Side-chain changes in a minibinder against a winged helix-turn-helix protein

The target, a winged helix-turn-helix domain-containing protein from Pseudomonadota (possibly just one domain of it): MPNASYQPSMALREHMLNGERVSLLEAMLLFGVQNPNAEFDRIKKDGFLIKSDRVPMAKILRRINEYAVCKPPEQLPIREIQMTEYWISR

The starting binder, 91 residues long: ESEAKRVLKAFREGEPGPEGVSPFFAYGFGSRREALLIIRRYRKGLISLEEAKRLIREYRKDDPEFNAESYVENLASFSDRQIEVMIQVLQ

Co-folded model of the target and the binder:
Amino acid sequence: MPNASYQPSMALREHMLNGERVSLLEAMLLFGVQNPNAEFDRIKKDGFLIKSDRVPMAKILRRINEYAVCKPPEQLPIREIQMTEYWISR
Amino acid sequence: ESEAKRVLKAFREGEPGPEGVSPFFAYGFGSRREALLIIRRYRKGLISLEEAKRLIREYRKDDPEFNAESYVENLASFSDRQIEVMIQVLQ
């Protein structure tokens, strides 16, 4: 049975080119990209500008919950713990 | 429909993705959670970085394109608190 031609880096790139923001968590654990920074470097070499911002993990987890049902972690301060999100600047 | 939308729809609806498409469907959430548990042991000083790479390589041994070294290094770039959040989310 042929494997489909899923390419995690391509899916991540399409997602970002559509104006969506991603964290390393989403890139690695949702899209399955093994090395997201390598893909960001390739995007930059193609002439795009990657911007980033530190955000509470609560924002990232809320976004993930729009895609998949996930339980918020108990007794962890997800509004204070931060993670970087990235996007392609227009 | 773009590849990104298919992946996100499969996550949202709990459906399997297209056959052989996503690492999510190839090795499940359990495999990703196990990798984070291994990284947590490394961060706690219970195992070395090389041991963490070896253990993760073993869980992914059936994927010849998998680069355990870069995967572990990227997971290890997360803070201890971030890793703990991710472990709980992937239950």

The site has several parts. The binder's first helix lies against target Y6, E14, H15, L30, F31 and Y67. Its fourth helix and the preceding loop meet target M28, Q34 and N35, while its second helix reaches target L29. Its fifth helix runs along a mostly nonpolar surface that includes target L25, M57, L61, P73, L76, I78 and M83.

Every structure and binding effect described here is computed, with none measured in an experiment. Each design is built on the best one so far, called the template, and compared with it. Changes always refer to binder residues.

Design 1 makes S2→R, and computed binding goes down. Position 2 is in the loop just before the first helix, where serine and arginine alike only graze target E14. Arginine might be expected to pair with that glutamate, but no salt bridge appears. Further away, binder R32 loses its packing against target L29 and binder N74 its packing against target M28. Those losses may account for the drop, though the local contacts don't show how they arise.

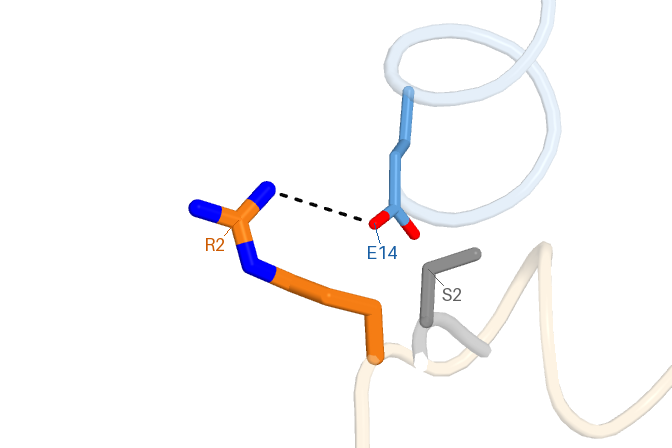
S2→R beside target E14, with the old side chain in gray, the new one in orange and target residues in blue, as in all the close-ups. Only one of the repeated predictions is pictured each time, with dashes for its possible hydrogen bonds; a bond that most other predictions lack is treated as absent in the text.

Design 2, E65→N + Q82→M, is predicted to weaken binding sharply. The complex can no longer be modelled reliably, so there are no new contacts to read. In the template, binder E65 is a loop residue that just brushes target Q34. Binder Q82, in the fifth helix, does more: it rests against target M57 and M83 and hydrogen-bonds to the backbone of the target's own Q82. Methionine has similar reach but no amide to make that bond. This is a plausible cause, although the two changes are not separated.

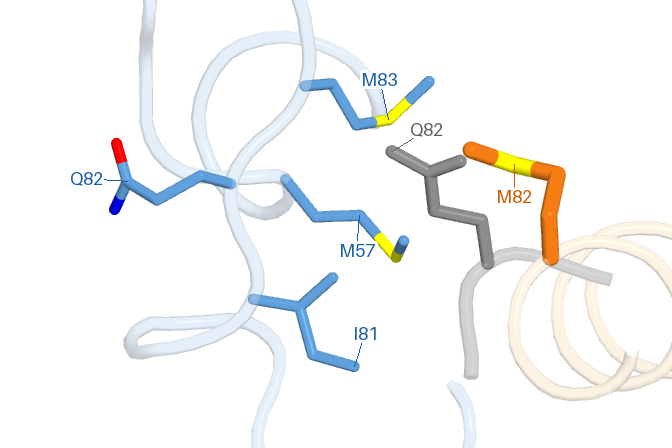
Q82→M with target M57, I81, Q82 and M83.

With F11→S + P23→I + Q82→W in design 3, predicted affinity falls steeply, and the binder has no dependable placement. Binder F11, in the first helix, had leaned on target L30, and serine offers little nonpolar surface in its place. Binder P23 has no consistent target contact, though a loop proline can help set the binder's own shape. At 82, tryptophan puts a large, rigid ring where a slender amide had reached the target backbone. Any of the three could contribute.

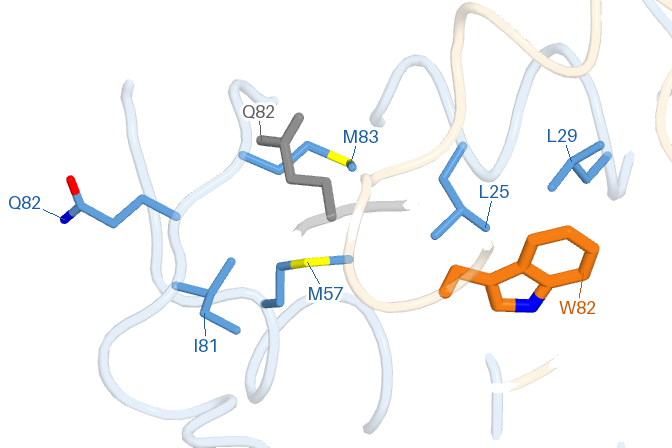
Q82→W laid onto the template's pose, with target L25, L29, M57, I81, Q82 and M83.

In design 4, G20→S + Q82→K, computed binding goes far down, again without a trustworthy model of the complex. Binder G20 is a loop glycine at the fringe of target A4, and serine could restrict the backbone there. Lysine at 82 can donate hydrogen bonds, but it brings a charge between target M57 and M83. These replacements of Q82 suggest that a neutral amide suits the spot, with the caution that each came alongside other changes.

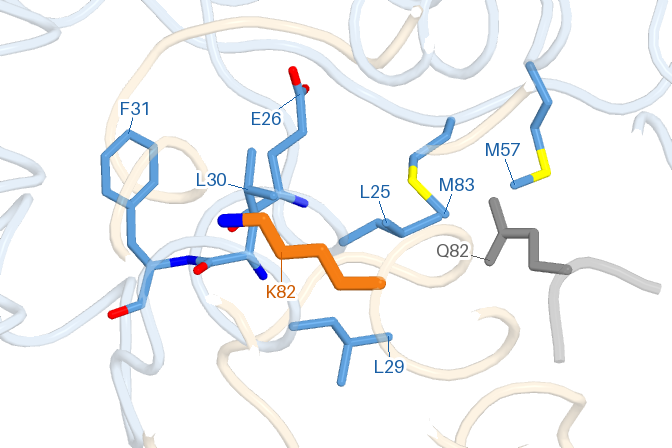
Q82→K laid onto the template's pose, with target L25, E26, L29, L30, F31, M57 and M83.

Design 5 carries only R12→M, which is predicted to be very harmful. No convincing bound arrangement is found. Binder R12, in the first helix, has only a faint contact with target A68 in the template, so its contacts don't explain an effect this large. Methionine keeps a long chain but gives up the charge and hydrogen-bond donors, which may matter for the binder's fold or its docking. The starting binder remains the template.

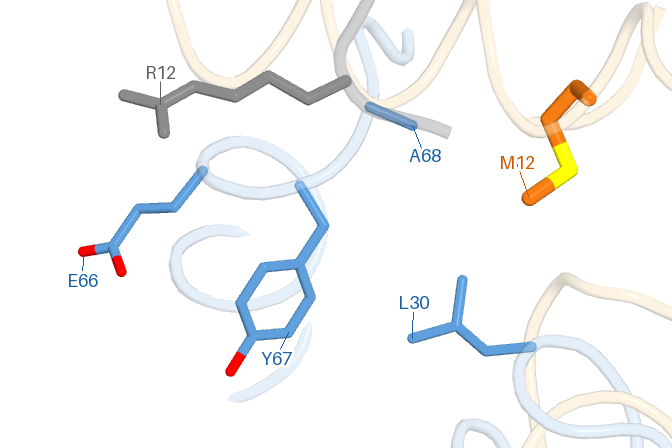
R12→M laid onto the template's pose, with target L30, E66, Y67 and A68.

Design 6 combines E19→Q + E84→S + L90→F, and predicted affinity stays about level. Binder loop residue 19 goes from skimming target A4 to skimming A4, S5 and Y6. In the fifth helix, position 84 stays at the edge of target L76. The clearest difference is at 90, where leucine hardly reached target L29 and phenylalanine settles against L25, L29 and L30. An aromatic ring suits those leucines, yet the added contact brings no net predicted gain in this combination, and the changes are dropped.

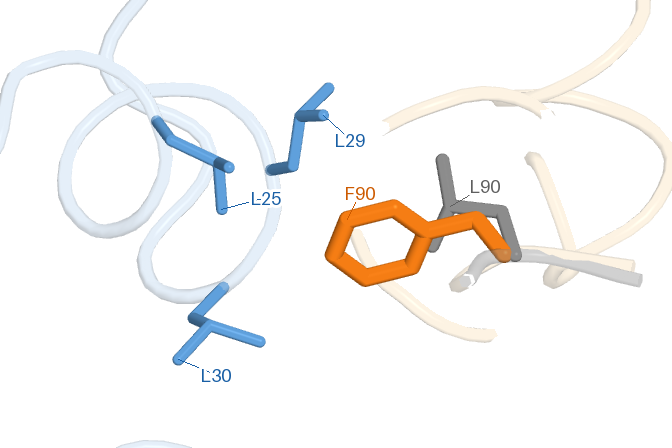
L90→F with target L25, L29 and L30.

S70→N, design 7, is predicted to be harmless, with no real benefit either. Both side chains sit in the fourth helix, only loosely in touch with target Q34 and N35. An amide could in principle hydrogen-bond to either, but no such bond forms, and the template keeps serine.

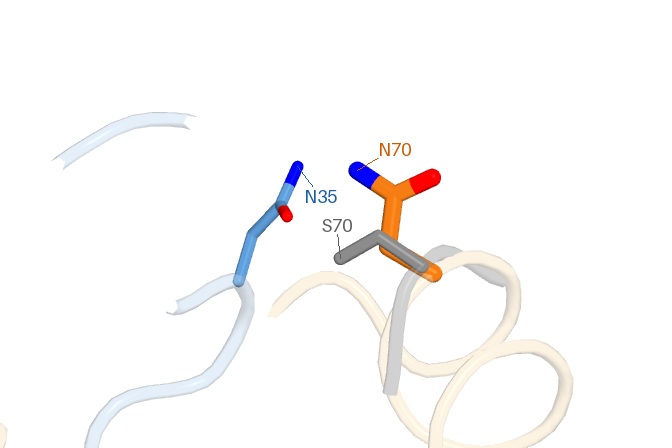
S70→N next to target N35.

Design 8 makes E84→D, and computed binding is essentially unchanged. The shorter acid has the same marginal contact with target L76. Together with the serine in design 6, this suggests that the target asks little of position 84. Glutamate stays.

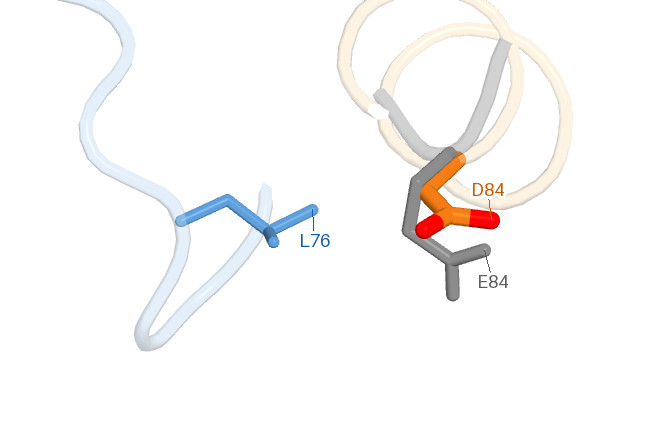
E84→D next to target L76.

For design 9, F66→W + R81→H + M86→F, predicted affinity holds roughly steady. Tryptophan in the binder's loop lies against target Q34 as phenylalanine did, and histidine takes over arginine's contact with target I81. At 86, in the fifth helix, phenylalanine keeps methionine's contacts with target L25 and L29 and extends to M57 and I64. Binder V7, F78 and V85 pick up target F31, L25 and L61 respectively, while binder Q82 loses target M83. The surface seems to have room for these rings, but they are not carried forward.

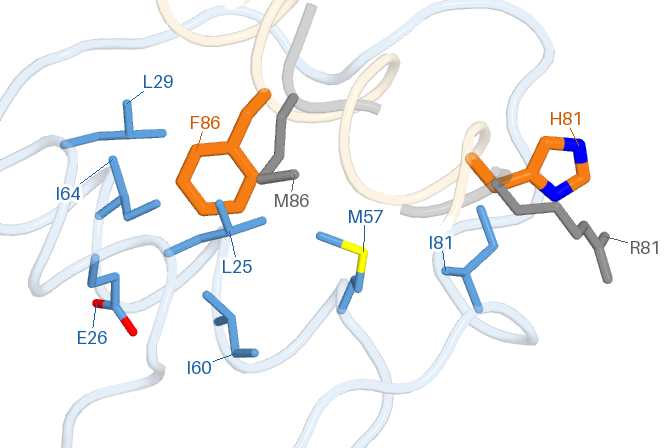
M86→F and R81→H with target L25, E26, L29, M57, I60, I64 and I81.

Design 10, E3→N + E73→K + V89→A, is predicted to strengthen binding. In the first helix, asparagine 3 gives up glutamate's contact with target Y6 but retains the backbone hydrogen bond to target E14, and it removes a negative charge near that acid. Position 73, in the fourth helix, has no lasting target contact before or after. At 89, valine had pressed against target L61, C70 and P73, whereas alanine makes a backbone-to-backbone hydrogen bond with target K71. The smaller side chain may let the end of the fifth helix approach the target loop more closely.

Elsewhere, binder R12 now hydrogen-bonds to the backbone of target E66, binder F29 meets target A68 and binder F78 meets target L25. No single change can be given the credit, and all three enter the new template.

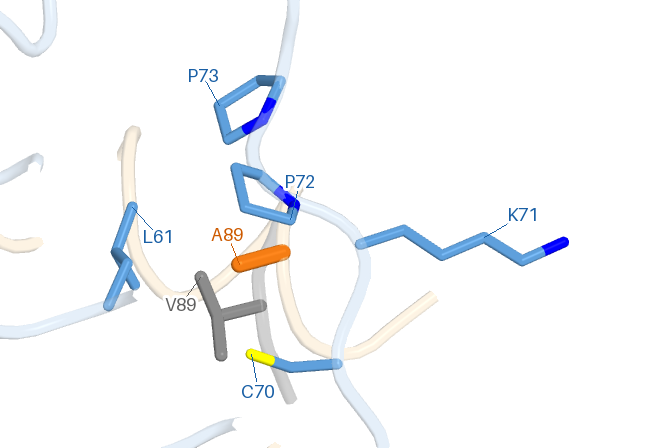
V89→A with target L61, C70, K71, P72 and P73.

Design 11 makes R12→S + A89→Q, and predicted affinity falls a long way, leaving no reliable model of the complex. In this template, binder R12 lies along target Y67 and A68 while bonding to the E66 backbone, and serine is too short to do the same. Glutamine at 89 could crowd the close backbone approach to target K71. Either may be responsible, though the loss of arginine agrees with design 5.

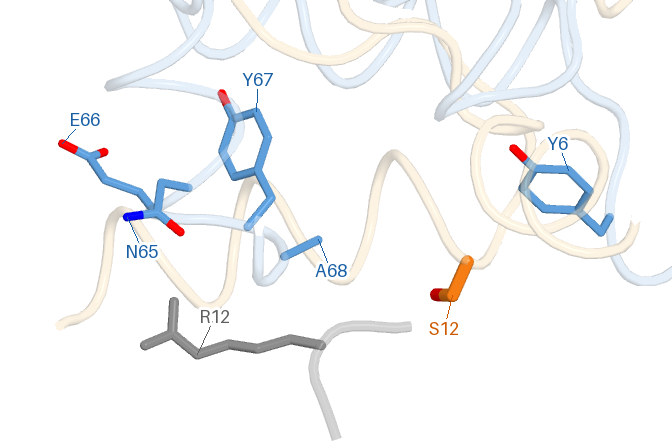
R12→S laid onto the template's pose, with target Y6, N65, E66, Y67 and A68.

L75→I in design 12 is predicted to weaken binding. Both isomers touch target M28 from the fourth helix, but the surrounding interface shifts. Binder N3, F11 and F29 gain contact with target A11, L30 and I64 respectively, while binder A4, Y71 and M86 lose target F31, Q34 and I64. Isoleucine branches closer to the backbone and is less at ease in a helix, so it may nudge the binder into a poorer fit. Leucine stays.

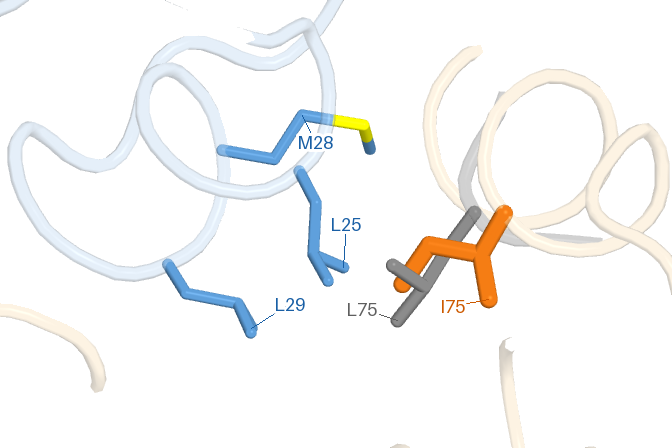
L75→I with target L25, M28 and L29.

Design 13 makes F11→L, and computed binding hardly moves. In the current template, binder F11 is only lightly in contact with target L30, Y67 and A68. Leucine stays near L30 and A68, and binder F29 loses its contact with target A68. The aromatic ring appears dispensable when a sizeable nonpolar group replaces it, but the template is unchanged.

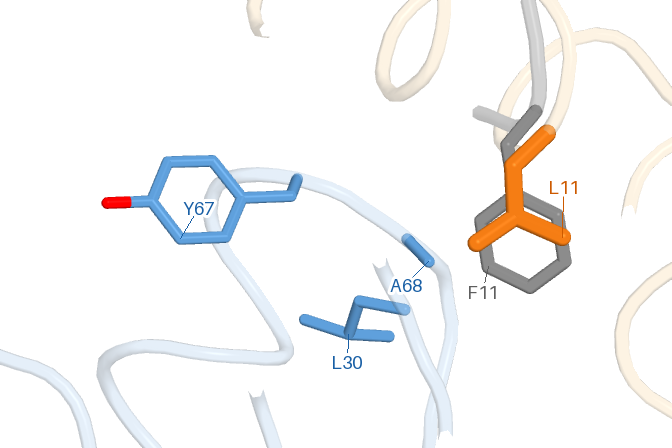
F11→L with target L30, Y67 and A68.

With F29→P + N67→D in design 14, computed binding goes up. Binder F29, in the second helix, had rested on target A68 and V69, and proline keeps only a slight contact with V69. In the loop before the fourth helix, position 67 moves from a glancing contact with target Q34 to a firmer one. Aspartate can accept hydrogen bonds and may steady this loop, while proline may stiffen the binder or relieve crowding. The contacts don't settle which matters, and both changes join the template.

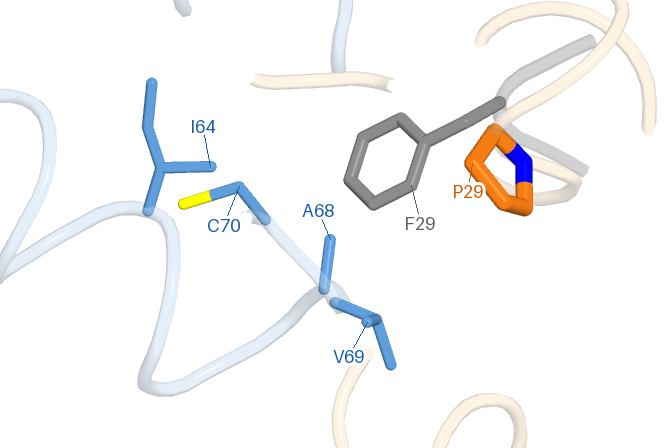
F29→P with target I64, A68, V69 and C70.

Design 15, K9→R + M86→K + L90→V, is predicted to be severely harmful, and the binder cannot be placed with any confidence. Binder K9, in the first helix, had lain against target Y67, and arginine keeps its charge. Binder L90 was only at the margin of target L29, V69 and C70. Binder M86, however, sat among target L25, M57, L61 and I64, where a lysine's charge would be poorly solvated. Since phenylalanine was accommodated there in design 9, that charge is the likeliest cause, though it is not tested alone.

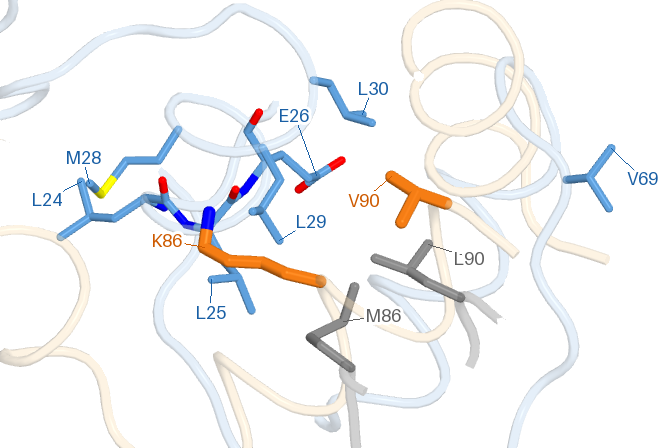
M86→K and L90→V laid onto the template's pose, with target L24, L25, E26, M28, L29, L30 and V69.

Design 16 makes A4→V, and predicted affinity rises. In the template, this first-helix alanine reaches only target F31, whereas valine also touches target A11 and H15. Its extra methyl groups probably fill a small hollow between them. Binder N3 now sits against target E14, binder K9 makes a backbone-to-backbone hydrogen bond with target Y67, and binder A89 meets target L61. Binder F78, V85 and M86 lose target L25, L61 and M57 respectively, but the balance is favorable and valine is kept.

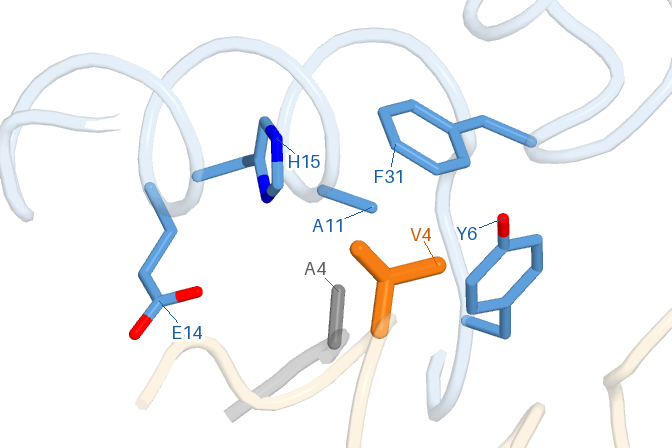
A4→V with target Y6, A11, E14, H15 and F31.

Design 16 is the best overall, with a confidently modelled interface and predicted binding far stronger than at the start. It carries E3→N + A4→V + F29→P + N67→D + E73→K + V89→A.

Its sequence: ESNVKRVLKAFREGEPGPEGVSPFFAYGPGSRREALLIIRRYRKGLISLEEAKRLIREYRKDDPEFDAESYVKNLASFSDRQIEVMIQALQ

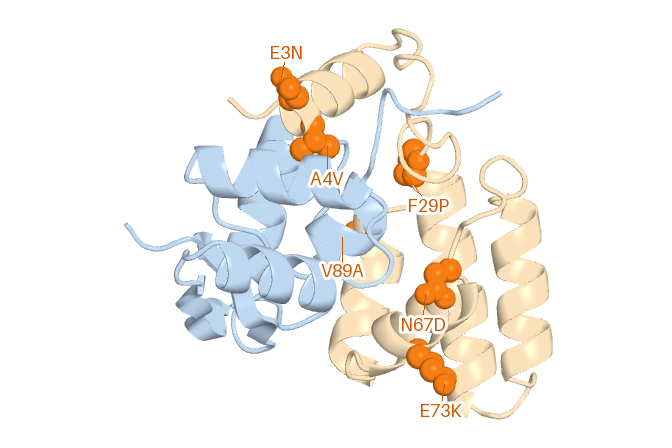
The final complex, with the target in pale blue, the binder in pale orange and the side chains that differ from the start as orange spheres.

Along the binder's first helix, the predictions favor valine at 4, between target A11, H15 and F31, and arginine at 12, which in the final model bonds to the backbone of target N65 and E66. These have the most direct support, from single changes. Binder L8 covers target F31 and Y67, and binder K5 forms a salt bridge with target E20, though neither was varied.

In the middle of the site, the predictions favor leucine at 75 against target M28 and L29. The unvaried binder R32, Y71 and N74 hydrogen-bond to the backbone of target L29, M28 and Q34 respectively. Along the fifth helix, the favored pattern is glutamine at 82 for its bond to the target backbone, nonpolar residues at 85 and 86, and alanine at 89 beside target K71. The evidence for 82, 86 and 89 comes from combined changes, as does that for N3, P29, D67 and K73, and 85 was never varied.

Binder positions 70 and 84 look tolerant, position 11 accepts leucine, and larger rings at 66, 86 and 90 bring no net predicted gain in the combinations tried. The predictions argue against replacing R12, against arginine at 2 and against isoleucine at 75. With less certainty, they also argue against replacing Q82, putting a charge at 86 or placing a long side chain at 89.